A glutamate tucked between two histidines, in the HExxH motif typical of zinc metalloproteases, is the most distinctive residue of this site. The target was the mitochondrial inner membrane protease ATP23 from Saprolegniaceae, and the binder was a 70-residue minibinder with three helices and a short C-terminal strand.

Target sequence: MDIPRCEEALQQALKEPRQKQLVVTIDSFLKKTKKTADDPSALEFVCLDCKSEGVEGKARAFFASPPAIVLCANRLHTTDDVKEVVVHELIHAYDYTVRKMDLTQPDVLACSEVRSARESECYEKAQALCNNPQFGLVNKGCEWWVKKCVKQNAVLATSSLFPADAEKHVTRVFDTCYADKAPFHK

Starting binder: LFERLKPDDREKLKSLLKEFRRAISAGSSKRIRRKIIRQILDLADEIVKRENSEEIKYVLKRIIFPGLKV

Predicted starting complex, target first:
């Protein structure tokens, strides 16, 4: 999509309950810890035309320091695409900014990728399989399918930076990080 | 991580990151913020192309995108 359409889709995505809760939580932390006028008091969101051969690679979105989430508008096609990547990057932003997680460490990145995939790429599958009344009676197995979705997506995402051992890193942290629902209290 | 870059590259990158942080805090237009991000990415592309090194590419990705989804 073009940049104006990306900005519209972003505004709609940020009205969604989970995206809104993540933003409020992160922004509250930034305001509380702000020390100078140059320190940000809120997350920045930017729609950008991303280069095919640039360092941004094939990413649809990324979290950058200082705290900003960048959307590659030319790689996003629908409002649902924007809603998905916004949650994914907001989980990373929360982990990095509030939890002080060092995402340069492979097990730490793998943990954040598990948490991001659970809340973004695999969220609608979990709702369809586990909370849909049509499938509620068979939901003993639905968690297995959701965990499979989360693990596959987390391995793929982790492998972009740690290709040799991504699956090992994800497997080592999976149970702990899949269970960690912060900042969502469930 | 900055210490793995040549001094000129390190100072240019630090300066642009600082400029971006100040633009956000000052409430600059979206156009200005996009321009600075583009400059950061273009600098990184230039460094990667010149150095032709997977280590330098990794270092730049870690500095710029601590939570990159790829």
């Amino acid at each position: 999509m073009d940049i104006p359409r990306c900005e519209e889709a972003l505004q709609q995505a940020l009205k969604e309950p989970r995206q809104k809760q993540l933003v409020v939580t992160i922004d509250s932390f930034l305001k509380k810890t702000k020390k100078t006028a140059d320190d940000p008091s809120a997350l920045e969101f930017v729609c950008l035309d991303c280069k095919s051969e640039g360092v941004e690679g094939k990413a649809r979105a990324f979290f950058a320091s200082p705290p900003a989430i960048v959307l590659c508008a030319n790689r996003l096609h629908t409002t649902d695409d924007v809603k998905e990547v916004v949650v994914h990057e907001l989980i990373h932003a929360y982990d990095y900014t509030v939890r002080k997680m060092d995402l340069t460490q492979p097990d730490v990145l793998a943990c954040s990728e598990v948490r991001s995939a659970r809340e973004s790429e695999c969220y609608e599958k979990a709702q369809a399989l586990c909370n849909n009344p049509q499938f509620g009676l068979v939901n003993k197995g639905c968690e297995w399918w959701v965990k499979k979705c989360v693990k596959q997506n987390a391995v793929l995402a982790t492998s972009s930076l740690f290709p040799a051992d991504a699956e090992k890193h994800v497997t080592r942290v999976f149970d702990t990080c899949y269970a960690d629902k912060a900042p969502f209290h469930k | 991580l900055f210490e793995r870059l040549k001094p000129d590259d390190r100072e240019k990158l630090k300066s642009l990151l600082k400029e971006f942080r100040r633009a956000i805090s000052a409430g600059s237009s979206k156009r200005i913020r996009r321009k600075i991000i583009r400059q950061i990415l273009d600098l990184a592309d230039e460094i990667v192309k010149r150095e032709n090194s997977e280590e330098i590419k990794y270092v730049l990705k870690r500095i710029i995108f601590p939570g990159l989804k790829v």

All structures and binding effects here were computed, not measured. Each design was compared with the template, meaning the best binder up to that point. Mutations always refer to the binder.

## Design 1: R34G/D42G

On binder helix 2, R34 lay against target I3, V46 and C47, while D42 formed a salt bridge with target K51. The pair was likely a setback for predicted binding. No reliable pose emerged. Glycine removes side chains and tends to destabilize helices, so either mutation could have been responsible.

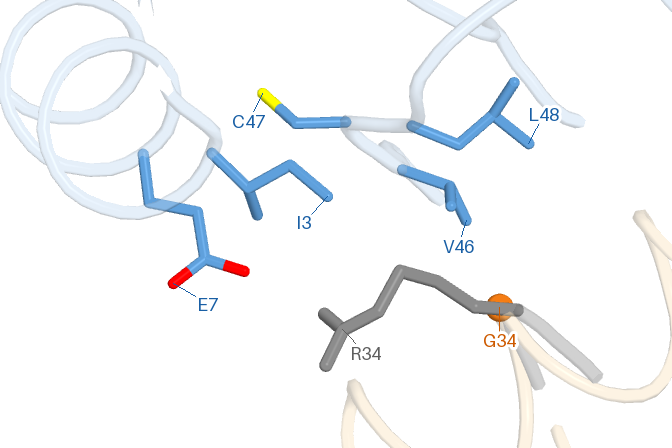
R34G, with the old side chain in gray, the new residue in orange, and target I3, E7, V46, C47 and L48 in blue. Dashes in these pictures mark polar contacts in a single prediction; some don't hold up in repeat predictions, and the text doesn't count them.

## Design 2: Y58E

Y58, on binder helix 3, rested on target F162. Introduced into the binder, Y58E left predicted affinity about the same and was not kept. The glutamate only grazed target L161 and P163, but binder R62 moved from target T104 onto F162, perhaps compensating for the missing ring.

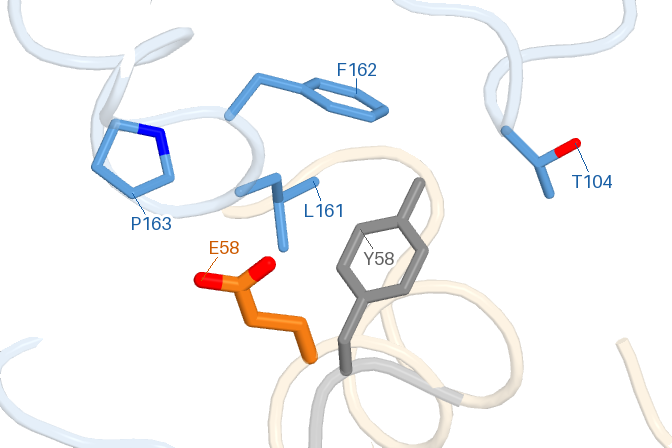
Y58E beside target T104, L161, F162 and P163.

## Design 3: P66L

P66, in the binder's strand, touched target F63. The model indicated greatly improved binding for P66L, which became the template. The leucine reached target L103, T104, L109, L161 and F162, and binder Y58 and K61 gained contacts nearby. A flexible nonpolar side chain probably covered this largely hydrophobic patch better than proline's compact ring. Replacing proline also frees a backbone NH for strand pairing.

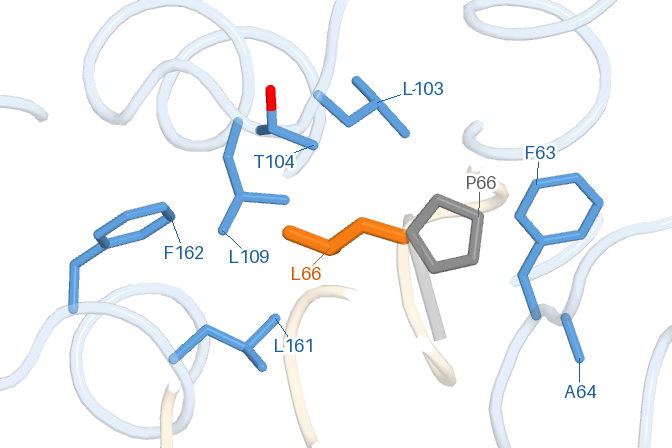
P66L among target F63, L103, T104, L109, L161 and F162.

## Design 4: R34Y/D45R

Binder R34 lay on target I3, V46 and L48. Further along helix 2, D45 touched target G54 and hydrogen-bonded to the V55 backbone. In the prediction, the pair seemed to hurt binding. Tyrosine kept the same packing partners, whereas R45 lost the hydrogen bond and sat near target K51. That suggested charge repulsion, although neither mutation was tested alone.

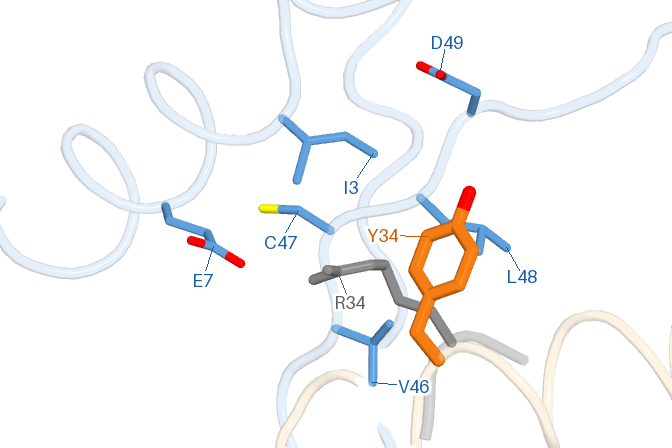
R34Y near target I3, E7, V46 and L48.

## Design 5: R38F/K61H

Binder R38, on helix 2, paired with target E56 and bonded to the D49 backbone. Binder K61, on helix 3, contacted target S160 and L161. With both mutated, the computed verdict was worsened binding. F38 settled on target L48, and H61 bonded to the target V55 backbone. Losing the arginine's polar contacts was a plausible cost, but the histidine may have contributed.

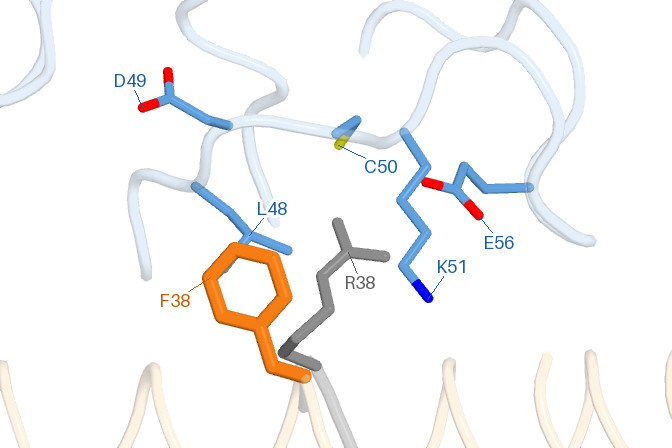
R38F with target L48, D49, K51 and E56.

## Design 6: Y58E/I64Y

On binder helix 3, Y58 now lay against target L161 and P163, while I64 only brushed target F63, A64 and S65. The verdict on this pair was reduced predicted binding. Neither new side chain made much contact, and the pose shifted, costing helix 1 contacts with target D38 and P66. Y58E had been neutral on the earlier template, which cast suspicion on I64Y without isolating it.

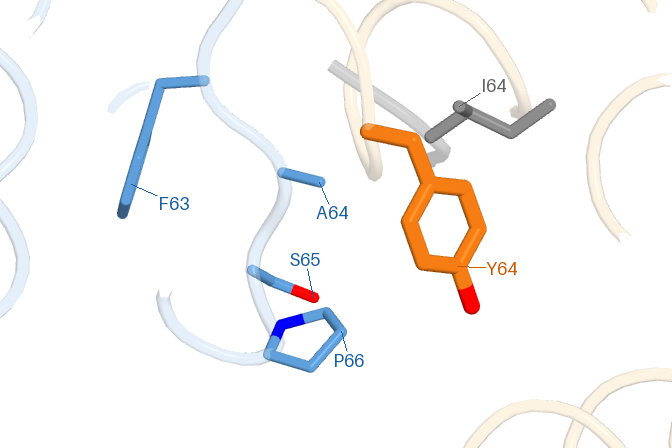
I64Y alongside target F63, A64, S65 and P66.

## Design 7: S25A/R33L

S25, on binder helix 1, hydrogen-bonded to the backbone of target D38, and R33, on helix 2, made a salt bridge with target E44. The pair was likely an improvement in modelled binding, and it joined P66L in the template. Both polar bonds disappeared, yet A25 still touched target D38, and L33 covered target V46 as well as E44. Extra nonpolar packing or alanine's helix preference could have explained the gain.

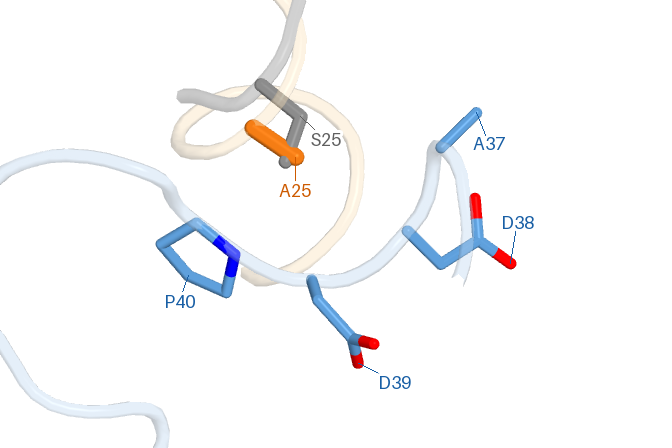
S25A next to target A37, D38, D39 and P40.

## Design 8: L41F/F65Y

Binder L41, on helix 2, made only glancing contacts, while F65, in the loop before the strand, nestled against target V55, E56, F62 and L161. Introduced together, the mutations compromised predicted affinity. F41 pressed on target L48, E56 and F62, and Y65 bonded to the target backbone at V55 and E56. The added contacts did not explain the loss, though two larger residues may have crowded one region.

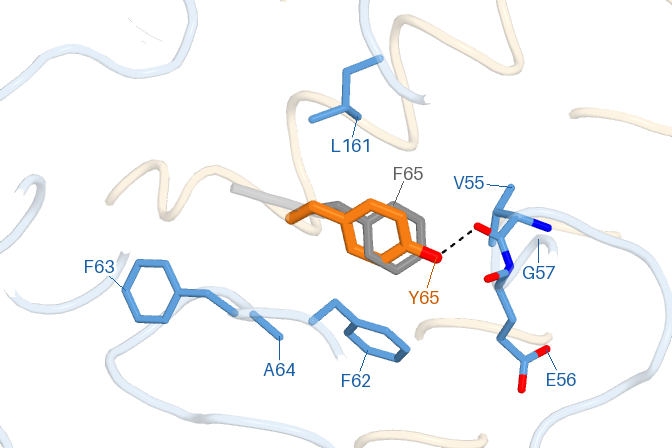
F65Y amid target V55, E56, F62 and L161.

## Design 9: K61L

Binder K61 bonded to the backbone of target S160 and leaned on L161. The model returned essentially unaltered binding for K61L, so the template stayed. Leucine turned to target V55, and binder D45 gained a salt bridge with target K51. The lysine's contacts were apparently replaceable.

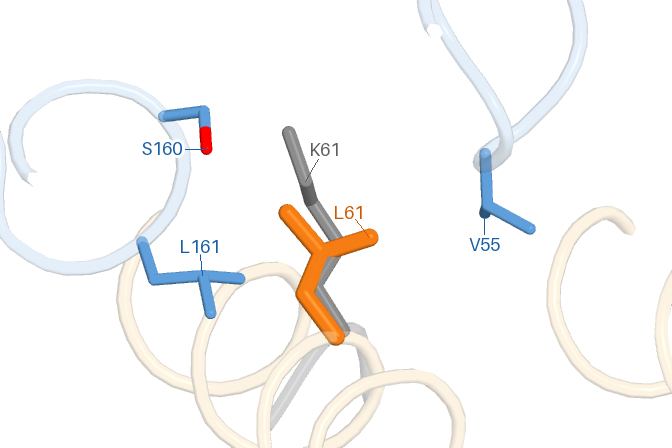
K61L with target V55, S160 and L161.

## Design 10: R21Y/Y58V

Binder R21, on helix 1, paired with target D39 and also contacted D38 and P66. Binder Y58 rested on target L161 and P163. The mutations seemed binding-neutral in the prediction and were not carried forward. Y21 hydrogen-bonded to target D39 and lay against P40 and P66, while V58 scarcely reached target L161. Either both were tolerated or their effects cancelled.

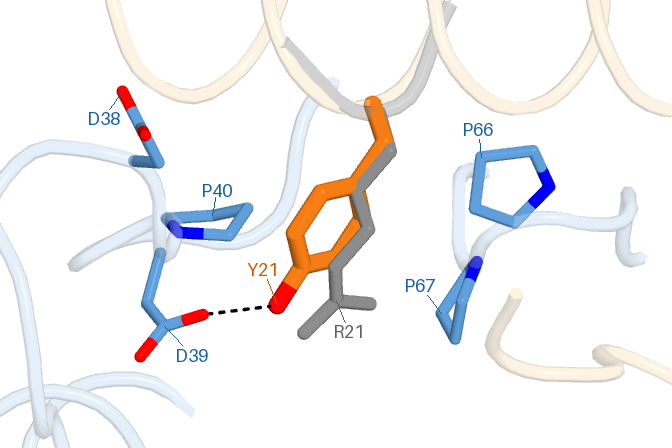
R21Y near target D38, D39, P40 and P66.

## Design 11: G67R

G67, in the binder's strand, paired backbone to backbone with target F63. With arginine there, the computed binding verdict was worse. That pairing gave way to hydrogen bonds with target S65 and Y96, suggesting that the strand could not fit a long side chain without rearranging.

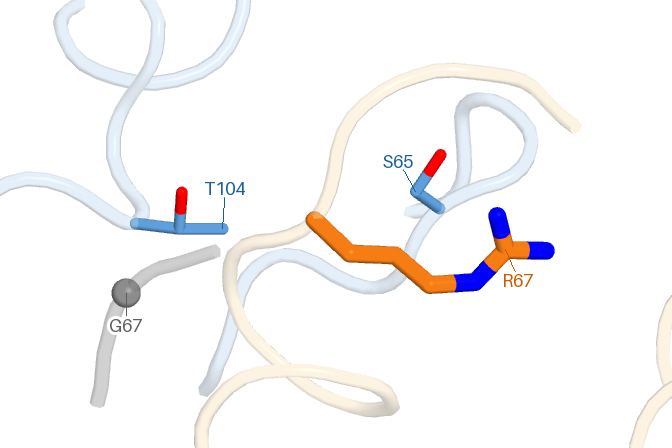
G67R near target S65 and T104, with the old binder laid onto the new pose.

## Design 12: L68E

The next binder residue, L68, touched target S160. The verdict on L68E was roughly unchanged predicted binding, and leucine stayed. The glutamate merely skimmed target T104, so this side chain probably contributed little.

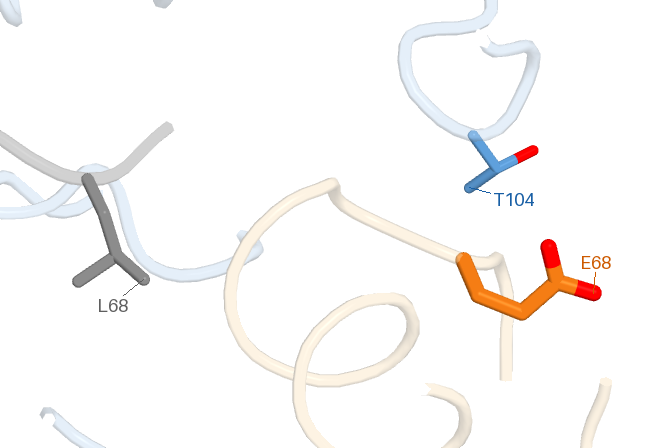
L68E beside target T104, with the old binder superimposed on the new pose.

## Design 13: F20R/R34I

Binder F20, on helix 1, sat on target P66 and A68. Binder R34 spanned target I3 and V46 through L48, and formed a salt bridge with E7. The pair was a likely setback for modelled binding. R20 moved to target A64 and S65, I34 kept only target V46, and binder I64 lost its backbone bond to target S65. Lost packing at either position could have mattered.

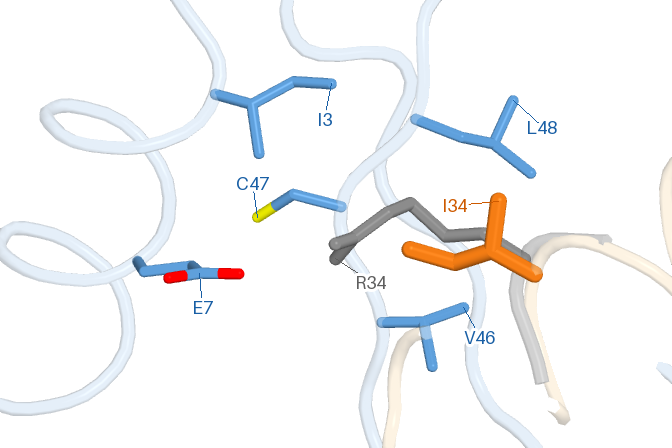
R34I facing target I3, E7, V46, C47 and L48.

## Design 14: L17D/K30E

Binder L17, on helix 1, touched target P66, and K30, on helix 2, paired with target E44 and bonded to the F45 backbone. Once introduced, the two acids lowered expected affinity. D17 hardly reached the target. E30 found the target C47 backbone but sat near the like charge of E7. Lost hydrophobic contact and the charge reversal were both plausible causes.

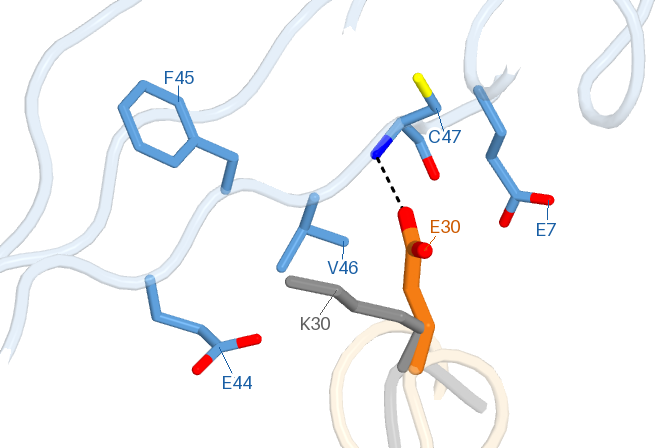
K30E among target E7, E44, F45, V46 and C47.

## Design 15: R22H/L68V

Binder R22, on helix 1, formed a salt bridge with target D38, and binder L68 touched target S160. Model output showed about the same binding, so neither mutation was kept. H22 hydrogen-bonded to target D38, perhaps standing in for the salt bridge, while V68 only brushed target T104.

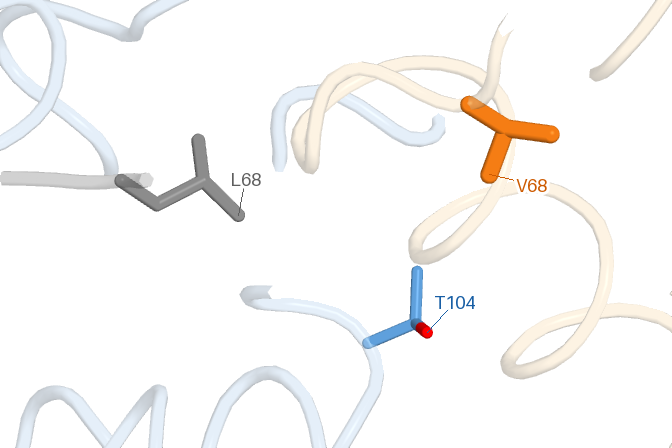
L68V near target T104, with the old binder overlaid on the new pose.

## Design 16: F20Y

Binder F20 lay across target P66 and A68. Adding a hydroxyl seemed to hurt predicted binding. Tyrosine kept target P66 but lost A68, probably because this small nonpolar patch accommodated a polar tip poorly.

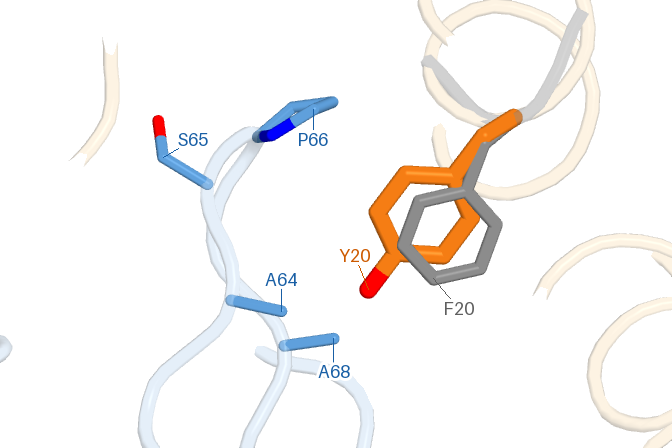
F20Y with target A64, S65, P66 and A68.

## Design 17: R22N/F65V

Binder R22 paired with target D38, and binder F65 touched target V55, E56, F62 and L161. The computed verdict for the pair was weaker binding. N22 made little contact, V65 retained only target F62, and binder I64 lost its backbone bond to target S65. Valine was probably too small for the space, though the lost salt bridge may also have counted.

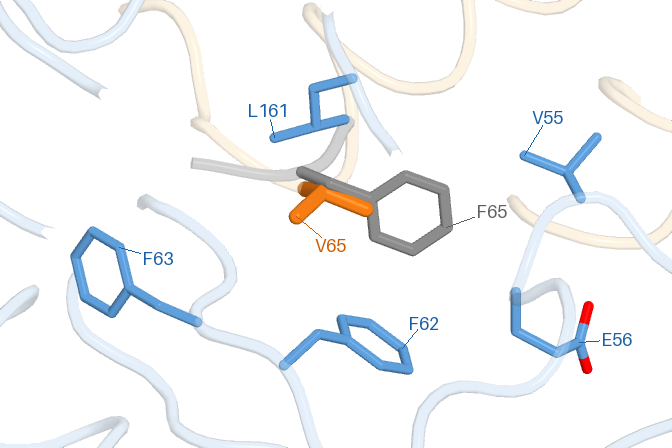
F65V among target V55, E56, F62, F63 and L161.

## What this target wants

The best binder was design 7, carrying S25A/R33L/P66L. It had a confidently modelled interface and was predicted to bind far better than the start.

Final binder: LFERLKPDDREKLKSLLKEFRRAIAAGSSKRILRKIIRQILDLADEIVKRENSEEIKYVLKRIIFLGLKV

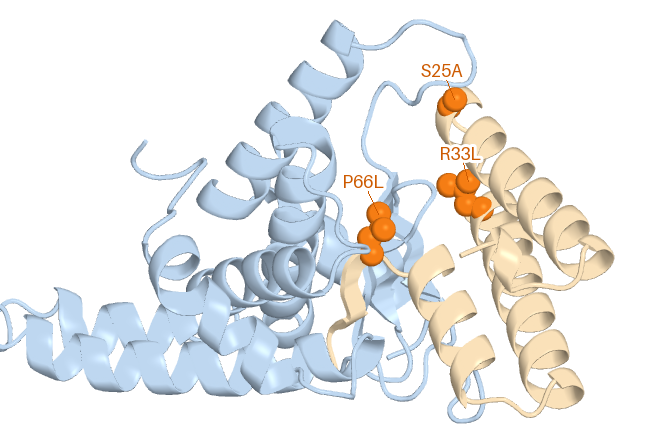
The final complex, with the target in pale blue, the binder in pale orange, and side chains that differ from the start as orange spheres.

Above all, the predictions favored leucine over proline at binder position 66. Its exact partners varied between models: in the final complex it lay against target F63, A64, S65, Y96 and L103. Binder L66 and G67 both paired with the target F63 backbone, and glycine was preferred to arginine at 67.

The predictions also favored phenylalanine at binder position 20, where even tyrosine cost binding. Evidence from paired mutations supported keeping binder F65 and L17 for nonpolar packing, and adopting A25 with L33. It likewise supported the charged face of helix 2, where K30, R34, R38 and D42 met target E44, E7, E56 and K51, respectively.

Binder positions 21, 22, 58, 61 and 68 each tolerated at least one substitution without a predicted gain. The changes to avoid, on this evidence, were polar groups on the nonpolar contacts, extra bulk at binder positions 41, 64 and 67, glycines in helix 2, and charge reversals facing a like charge on the target.